Shaping a nanobody to fit a YCII-related domain

The target is a YCII-related domain-containing protein from Gammaproteobacteria. The site considered here is a stretch of beta strand and the loops beside it, a surface bearing both acidic and basic side chains. The binder is a nanobody of 125 residues. All structures and binding effects described here are predicted by computation, not measured in a laboratory.

Target sequence: MAEFAPSIDKLSEKVFLVLAYDDDSNRSVRESHLDEHLEFIEMNYQRYLTCGPLRLPEERKIIGSFFMVCAENEEVLNEFLKQDPYFKNELYEKIRILNATPAAGSWMGGVIWNNAEEIRPNAS

Starting nanobody: EVQLLESGGGLVQPGGSLRLSCAASGRTSGLYAMGWFRQAPGKGREFVATIDWYTGATYYGDSVKGRFTISRDNSKNTAYLQMNSLRAEDTAVYYCAAHDAWIRNVDRPSNYDYWGQGTQVTVSS

Predicted structure:
């Protein structure tokens, strides 16, 4: 079966990829604040493109969380994240924040280009 | 991505002073903090000091508290470590380190993303 990807618009708001890794000594927060965390995610789901737990490939143990968050800038992002019970209760030891450009995906419904020249790094 | 260039190491007598510098270059806009670790022969890297890049908050290892002072010059992307009242036990290779992520425990080397090549500090008569 042959399919081609639909062309979709690039998101207009900045997207941040947040990688947050658990502090092993405080891992109990993940269980004890789970209900509050899920409620926070549900109440604010429109701010996330996606998010979820992280595991090493062969491991059942959760080692952290990832969040893809729409926000105007890093200040707005941080004010939002610190409201999450997992951030409030110091679940995470290390948090890395990167700007990301969602460019393609089945859940996005396509790709942000019409042809390869639109995305080629040195296209002029 | 980020390069750290250390300077200021050398030989000094007990009770003397020395000032280390660490200049950051490359993609420095995301840096959260810069600091120093040190490593004596046969030992692991020991936390010395770190400074938060935006707030100026400082953190020190117990063995250097009161004797060492960390500071920064944001216009030069440079951190400085003023080491006073030096002792023989301060002899080590001093490594500049930096991270571009928020971290909770500043004294864990695994939380630091960028490292300099090290500069030798020797305290000897």
């Amino acid at each position: 079966m042959a399919e081609f990807a639909p062309s979709i618009d690039k998101l207009s708001e900045k997207v941040f990829l947040v990688l947050a890794y658990d502090d092993d000594s405080n891992r109990s927060v993940r269980e004890s604040h789970l209900d509050e965390h899920l409620e926070f995610i549900e109440m604010n789901y429109q701010r996330y493109l996606t998010c979820g737990p992280l595991r090493l490939p062969e491991e059942r143990k959760i080692i952290g969380s990832f969040f893809m968050v729409c926000a105007e800038n890093e200040e707005v992002l941080n004010e939002f994240l610190k409201q999450d019970p997992y951030f409030k209760n110091e679940l995470y030891e290390k948090i890395r924040i990167l700007n990301a450009t969602p460019a393609a995906g089945s859940w996005m419904g396509g790709v942000i280009w019409n042809n390869a020249e639109e995305i080629r790094p040195n296209a002029s | 991505e980020v390069q750290l260039l250390e300077s200021g190491g050398g030989l000094v007598q007990p009770g003397g002073s020395l000032r280390l510098s660490c200049a950051a270059s490359g993609r420095t806009s995301g840096l959260y903090a810069m600091g120093w670790f040190r490593q004596a022969p046969g030992k692991g890297r020991e936390f010395v000091a770190t400074i938060d890049w935006y707030t100026g908050a400082t953190y020190y290892g117990d063995s250097v508290k009161g004797r060492f002072t960390i500071s920064r010059d944001n216009s030069k992307n440079t951190a400085y470590l003023q080491m006073n009242s030096l002792r023989a036990e301060d002899t080590a290779v001093y490594y500049c380190a930096a991270h571009d992520a928020w971290i909770r425990n500043v004294d864990r080397p695994s939380n630091y993303d960028y490292w300099g090549q090290g500069t030798q500090v020797t305290v000897s008569s």

Residues are numbered sequentially along each chain, not by an antibody convention. The target strand contributes E93, K94, I95 and R96, with D23 and E90 in nearby loops. The starting nanobody meets this site mainly through its third variable loop, CDR3, where W102 and R104 form main-chain hydrogen bonds with target I95 and E93, respectively. Every mutation is in the binder, and each variant is compared with the template, the best design up to that point.

1. The first variant combines R to Y at position 104 with R to M at position 108. In terms of predicted binding, it is a step backward from the template. Both CDR3 arginines form salt bridges with target E93, and R104 also pairs with target D23. The variant has no reliably modelled pose, but its new side chains are neutral, so lost charge pairing is a plausible cause.

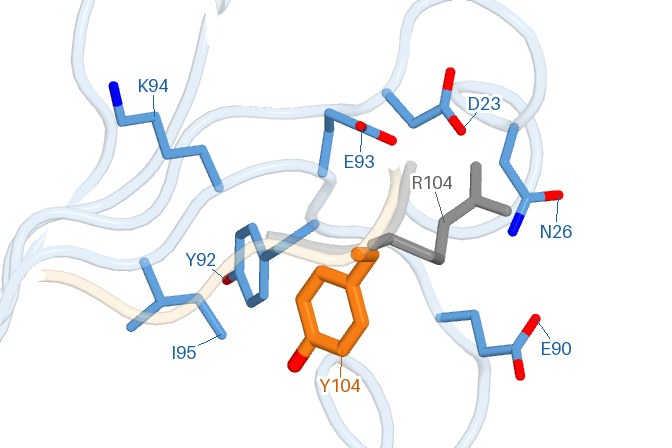
R to Y at position 104 is overlaid on the template's pose near target D23, E90 and E93, with the old side chain gray, the new one orange and target residues blue. Throughout, dashed lines are the polar contacts of just the one model drawn; the discussion ignores those that don't recur across predictions.

2. Mutating A to I at position 101, R to K at position 104 and N to L at position 105 is predicted to render the binder less potent. In the template, A101 rests against target K94 and R96, R104 pairs with target D23 and E93, and N105 hydrogen-bonds to that same glutamate. Isoleucine demands more room and the leucine side chain cannot hydrogen-bond, but the new pose is uncertain and no single mutation can be blamed.

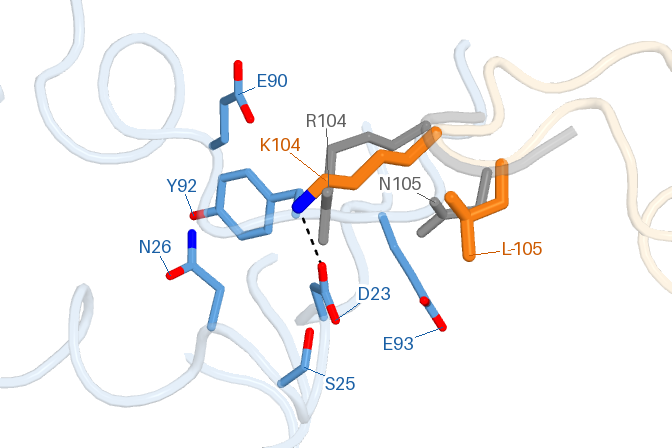
R to K at position 104 and N to L at position 105 are shown with target D23, E90 and E93.

3. The combination of W to F at position 102, R to L at position 104 and N to T at position 111 is expected to weaken the complex. Binder W102 lies against target E93 and I95, while N111 hydrogen-bonds to target E93. The mutations shrink both side chains and remove the charge behind the R104 salt bridges. Any of these might matter, and the new contacts cannot be assigned with confidence.

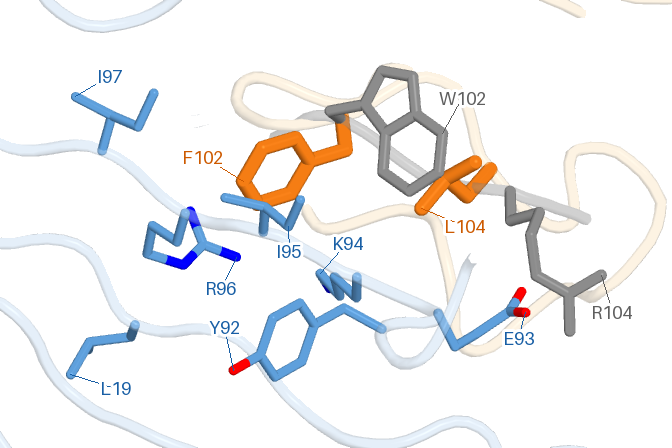
W to F at position 102 and R to L at position 104 are overlaid on the template's pose beside target E93, K94 and I95.

4. The single mutation D to N at position 100 is classed by prediction as affinity-reducing. Binder D100, early in CDR3, forms a salt bridge with target R96. Asparagine has nearly the shape of aspartate without its charge. Although the variant cannot be placed dependably, so small a change suggests that the negative charge itself is useful here.

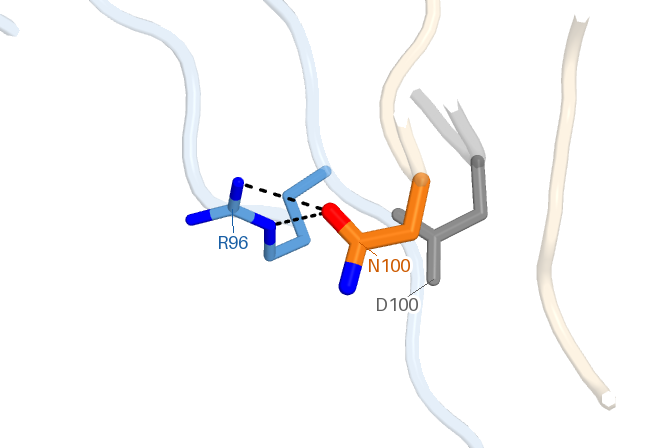
D to N at position 100 is shown with target R96.

5. Between the template and a variant with only R to K at position 104, the better predicted binder is the variant. Lysine keeps the salt bridge to target D23 and the main-chain bond to target E93. It gives up the salt bridge to target E93 and hydrogen-bonds to the backbone of target E90, while binder D100 gains a backbone hydrogen bond to target R96. The compact charged tip of lysine may fit between the target loops better than the broad one of arginine. This mutation was also in variant 2, which shows how companions can mask a useful change. The variant becomes the template.

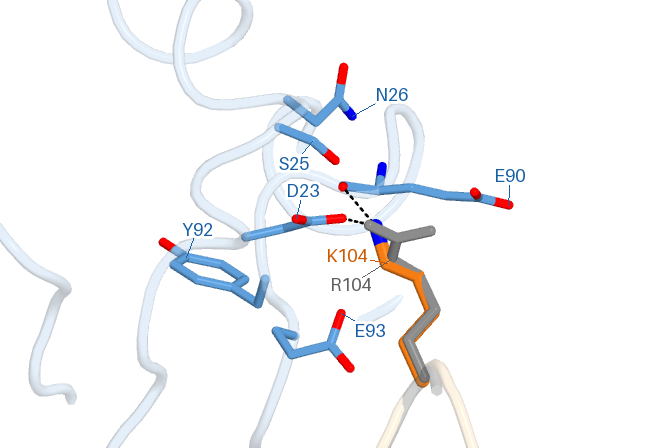
R to K at position 104 is shown among target D23, E90, Y92 and E93.

6. Changing L to I at position 31 makes the nanobody bind no differently in the prediction. This CDR1 residue has no persistent contact with the target in either form, so moving the branch in its side chain has little to act on. The template keeps L31.

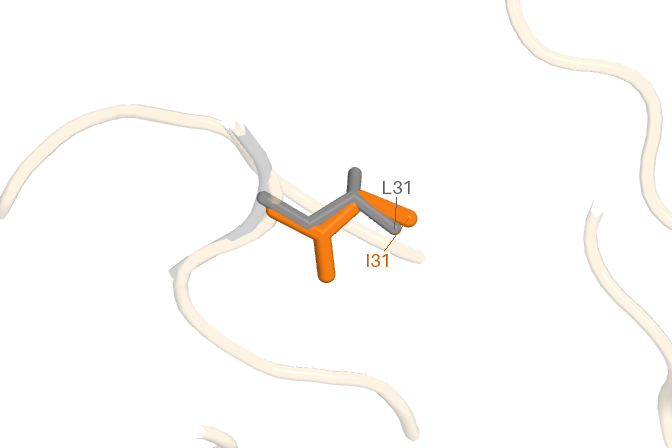
L to I at position 31 is shown, with no target residue near enough to draw.

7. The next variant pairs N to Y at position 105 with R to K at position 108. For predicted binding, it is an improvement over the template. Where N105 hydrogen-bonds to target E93, Y105 hydrogen-bonds to target D23 and packs against both acids. K108 retains the salt bridge to target E93, though not the one that R108 makes with target D23 in this template. Binder W102 picks up packing against target E93, while N111 loses its hold on that residue. The reach and broad ring of tyrosine may explain the gain, but the two mutations are not separated here. Both are carried forward.

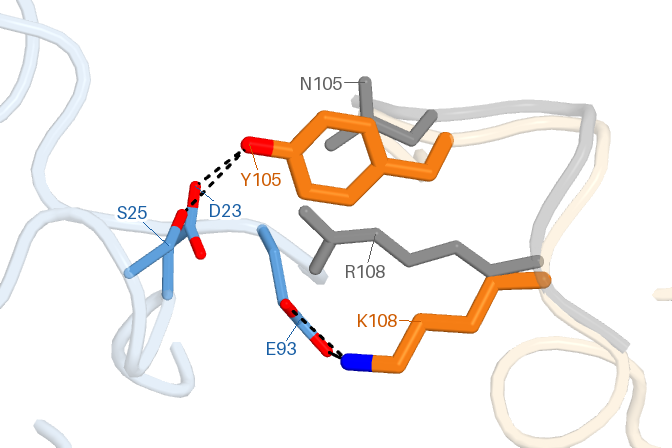
N to Y at position 105 and R to K at position 108 are shown with target D23, S25 and E93.

8. Mutating I to W at position 103 is predicted to render the binder far less potent. Binder I103 packs against target K94 and sits between the residues that bond to the target's main chain. No trustworthy pose emerges with tryptophan, whose bulky ring may prevent the backbones from approaching closely.

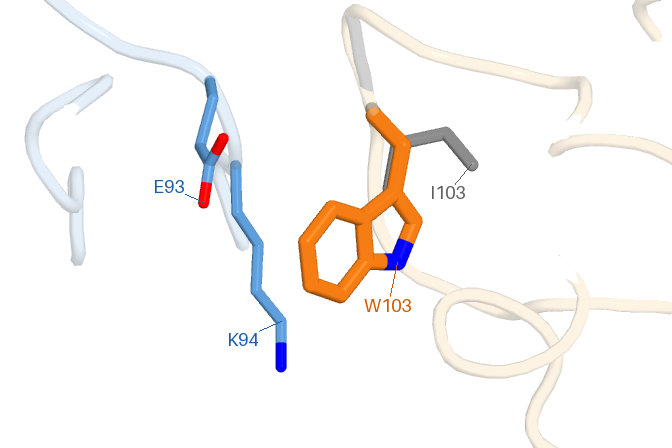
I to W at position 103 is shown beside target E93 and K94.

9. Together, A to S at position 101, Y to H at position 105 and K to Y at position 108 are expected to weaken the complex. Serine preserves the packing against target K94 and R96. H105 hydrogen-bonds to target E93 instead of D23, and Y108 touches target E93 without a salt bridge. Binder N111 regains its contacts with that glutamate as W102 loses its packing there. The lost aspartate contact and the lost charge are both plausible costs.

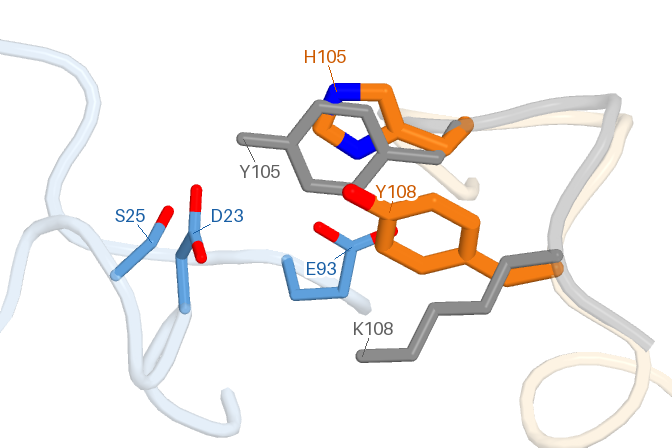
Y to H at position 105 and K to Y at position 108 are shown with target D23, S25 and E93.

10. Taken alone, Y to H at position 105 is classed by prediction as affinity-reducing. Tyrosine hydrogen-bonds to target D23 and packs against target D23 and E93, whereas histidine only grazes them. This comparison isolates the tyrosine and suggests that the smaller ring cannot engage both acids as well. Y105 stays.

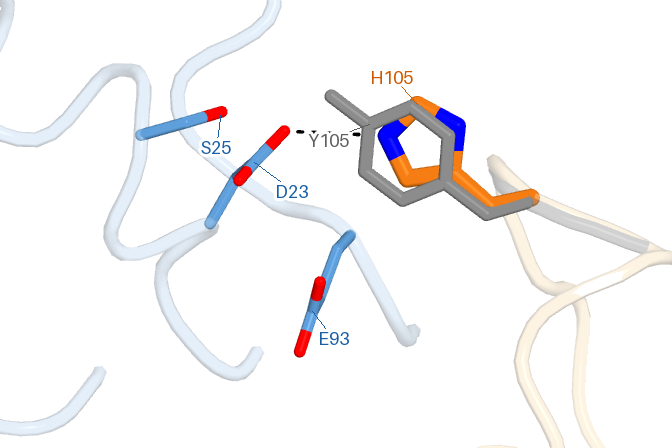
Y to H at position 105 is shown with target D23, S25 and E93.

11. Between the template and a variant with D to W at position 100 and K to T at position 104, the better predicted binder is the template, by a wide margin. The mutations remove the charges that pair with target R96 and D23, at opposite ends of the site. The variant's pose is unresolved, but losing both anchors at once could account for the size of the drop.

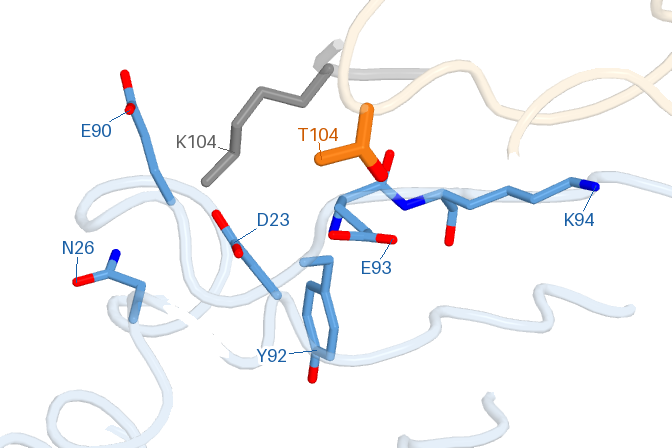
K to T at position 104 is overlaid on the template's pose near target D23, E90 and E93.

12. Changing I to H at position 103, K to R at position 104 and Y to G at position 105 makes the nanobody bind far worse in the prediction. A polar ring replaces the aliphatic group against target K94, the favored lysine reverts, and the ring that meets target D23 and E93 disappears. Glycine may also loosen the loop. Without a credible pose, these explanations remain conjecture.

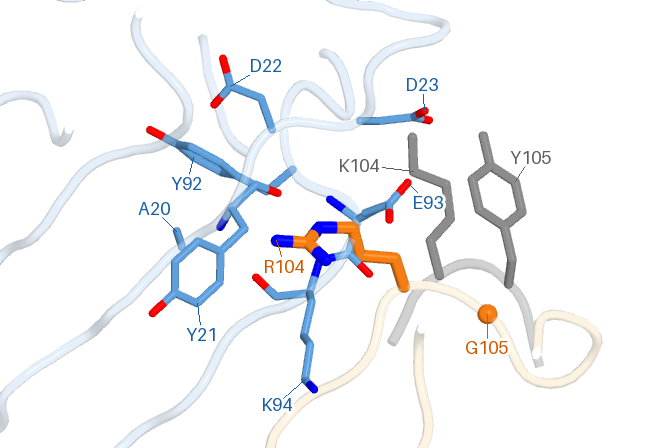
K to R at position 104 and Y to G at position 105 are overlaid on the template's pose near target D23, Y92 and E93.

13. Another variant combines L to I at position 31, I to L at position 103 and K to R at position 104. In terms of predicted binding, it is a large step backward. Binder residue 31 still makes no lasting contact, and L103 still packs against target K94. R104 forms a salt bridge with target E90 instead of D23, and bonds to the backbone of target Y92 instead of E90. Losing the aspartate may be costly, as may losing the beta branch of isoleucine, which favors an extended backbone. The contacts do not fully explain so large a loss.

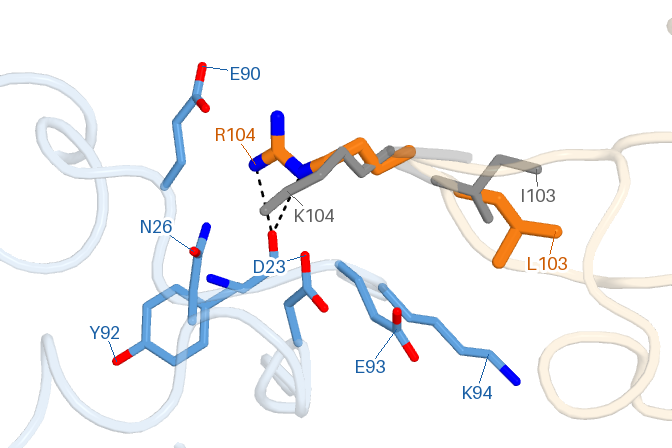
K to R at position 104 and I to L at position 103 are shown with target D23, E90, Y92 and K94.

14. Mutating N to L at position 111 is predicted to render the binder more potent. In the template, this late CDR3 asparagine only brushes target E93 and K94. Leucine packs against the former and makes a backbone hydrogen bond to the latter, and binder K104 adds a salt bridge to target E90. Charged side chains have nonpolar stems, and leucine probably exploits that part of the glutamate. L111 enters the template.

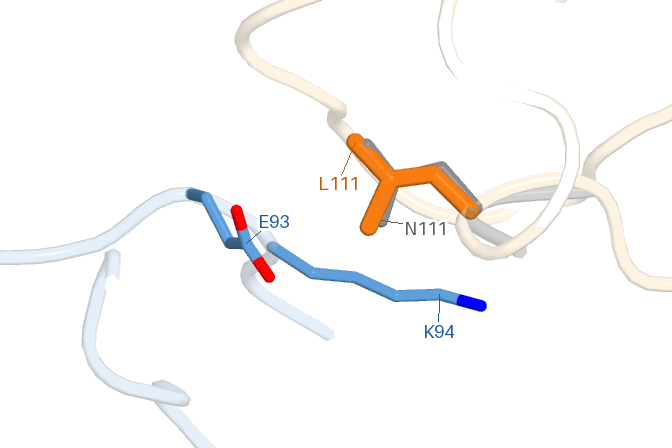
N to L at position 111 is shown beside target E93 and K94.

15. The set of Y to L at position 32, A to G at position 33 and Y to E at position 54 is expected to strengthen the complex. The first two lie in CDR1 and the third in CDR2. Binder Y32 makes only glancing contact with target E74 in the template, and none of the other residues, old or new, steadily touches the target. The contacts therefore do not explain the gain. All three mutations are carried forward.

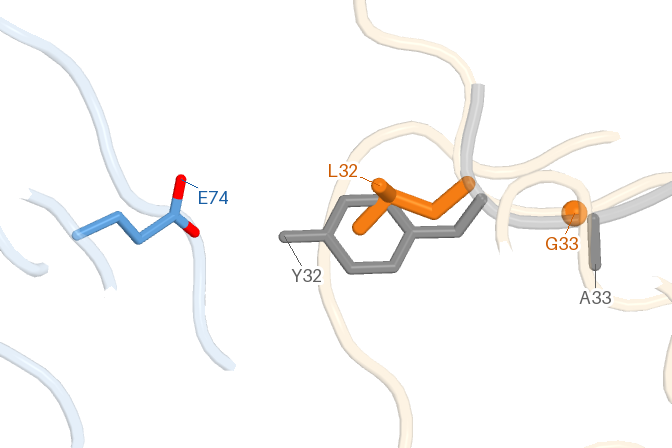
Y to L at position 32 and A to G at position 33 are shown with target E74.

16. The reversion K to R at position 108 is classed by prediction as affinity-neutral. Either residue forms a salt bridge with target E93, so charge appears to matter more than shape here, in contrast to position 104. The template keeps K108.

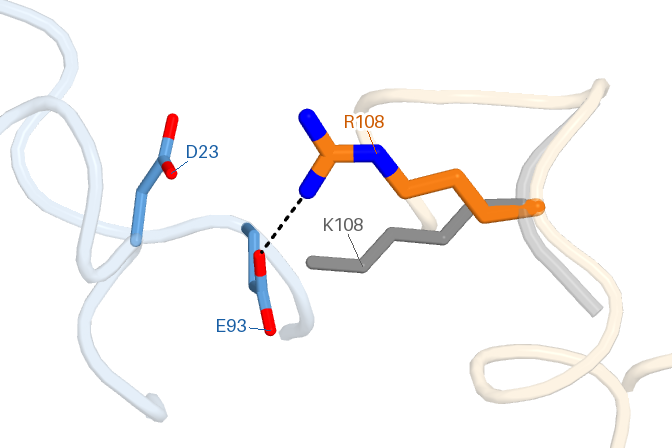
K to R at position 108 is shown with target D23 and E93.

17. Between the template and a variant with D to Y at position 100 and W to I at position 102, the better predicted binder is the template. Y100 scarcely meets target R96 and cannot replace the salt bridge. I102 keeps the main-chain bond to target I95 but lacks the tryptophan's packing across target E93, K94 and I95, and binder I103 also loses its packing against target K94. Both lost charge and lost surface contact probably contribute.

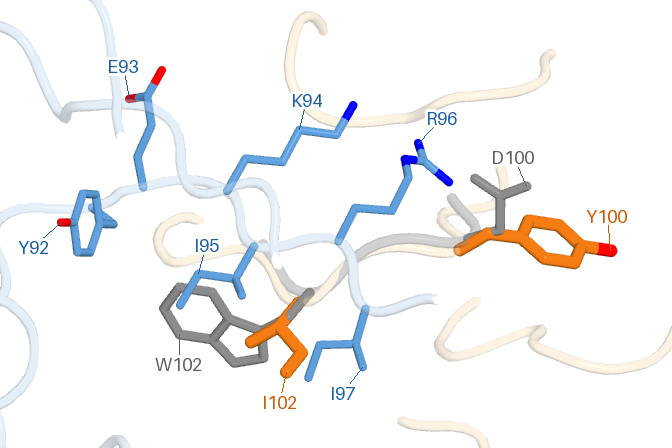
W to I at position 102 and D to Y at position 100 are shown along target E93, K94, I95 and R96.

The best design overall is variant 15, which is predicted to bind far better than the starting nanobody. Its accumulated mutations give it L32, G33, E54, K104, Y105, K108 and L111.

Final nanobody: EVQLLESGGGLVQPGGSLRLSCAASGRTSGLLGMGWFRQAPGKGREFVATIDWETGATYYGDSVKGRFTISRDNSKNTAYLQMNSLRAEDTAVYYCAAHDAWIKYVDKPSLYDYWGQGTQVTVSS

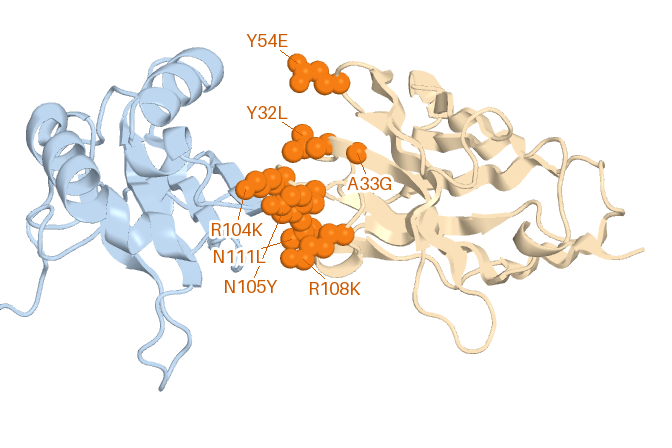
The final complex is shown with the target pale blue, the binder pale orange and side chains that differ from the start as orange spheres.

The predictions favor a CDR3 that lies along the target strand, bonded main chain to main chain through binder positions 102 and 104, with charges matched to each end of the site. At the basic end, binder D100 pairs with target R96, and binder D113, which is never varied, pairs with target K94 and R96. At the acidic end, lysine is preferred at binder position 104, between target D23 and E90, while either lysine or arginine serves at position 108 opposite target E93.

Around these charges, the favored binder packs closely with a small residue at 101, tryptophan at 102, isoleucine at 103 and leucine at 111, and uses tyrosine at 105 to reach target D23. The evidence for positions 101 and 102 comes only from combined mutations, as does the unexplained benefit in CDR1 and CDR2. The predictions argue against removing the paired charges, placing a bulky ring at 103, or shortening the side chain at 105.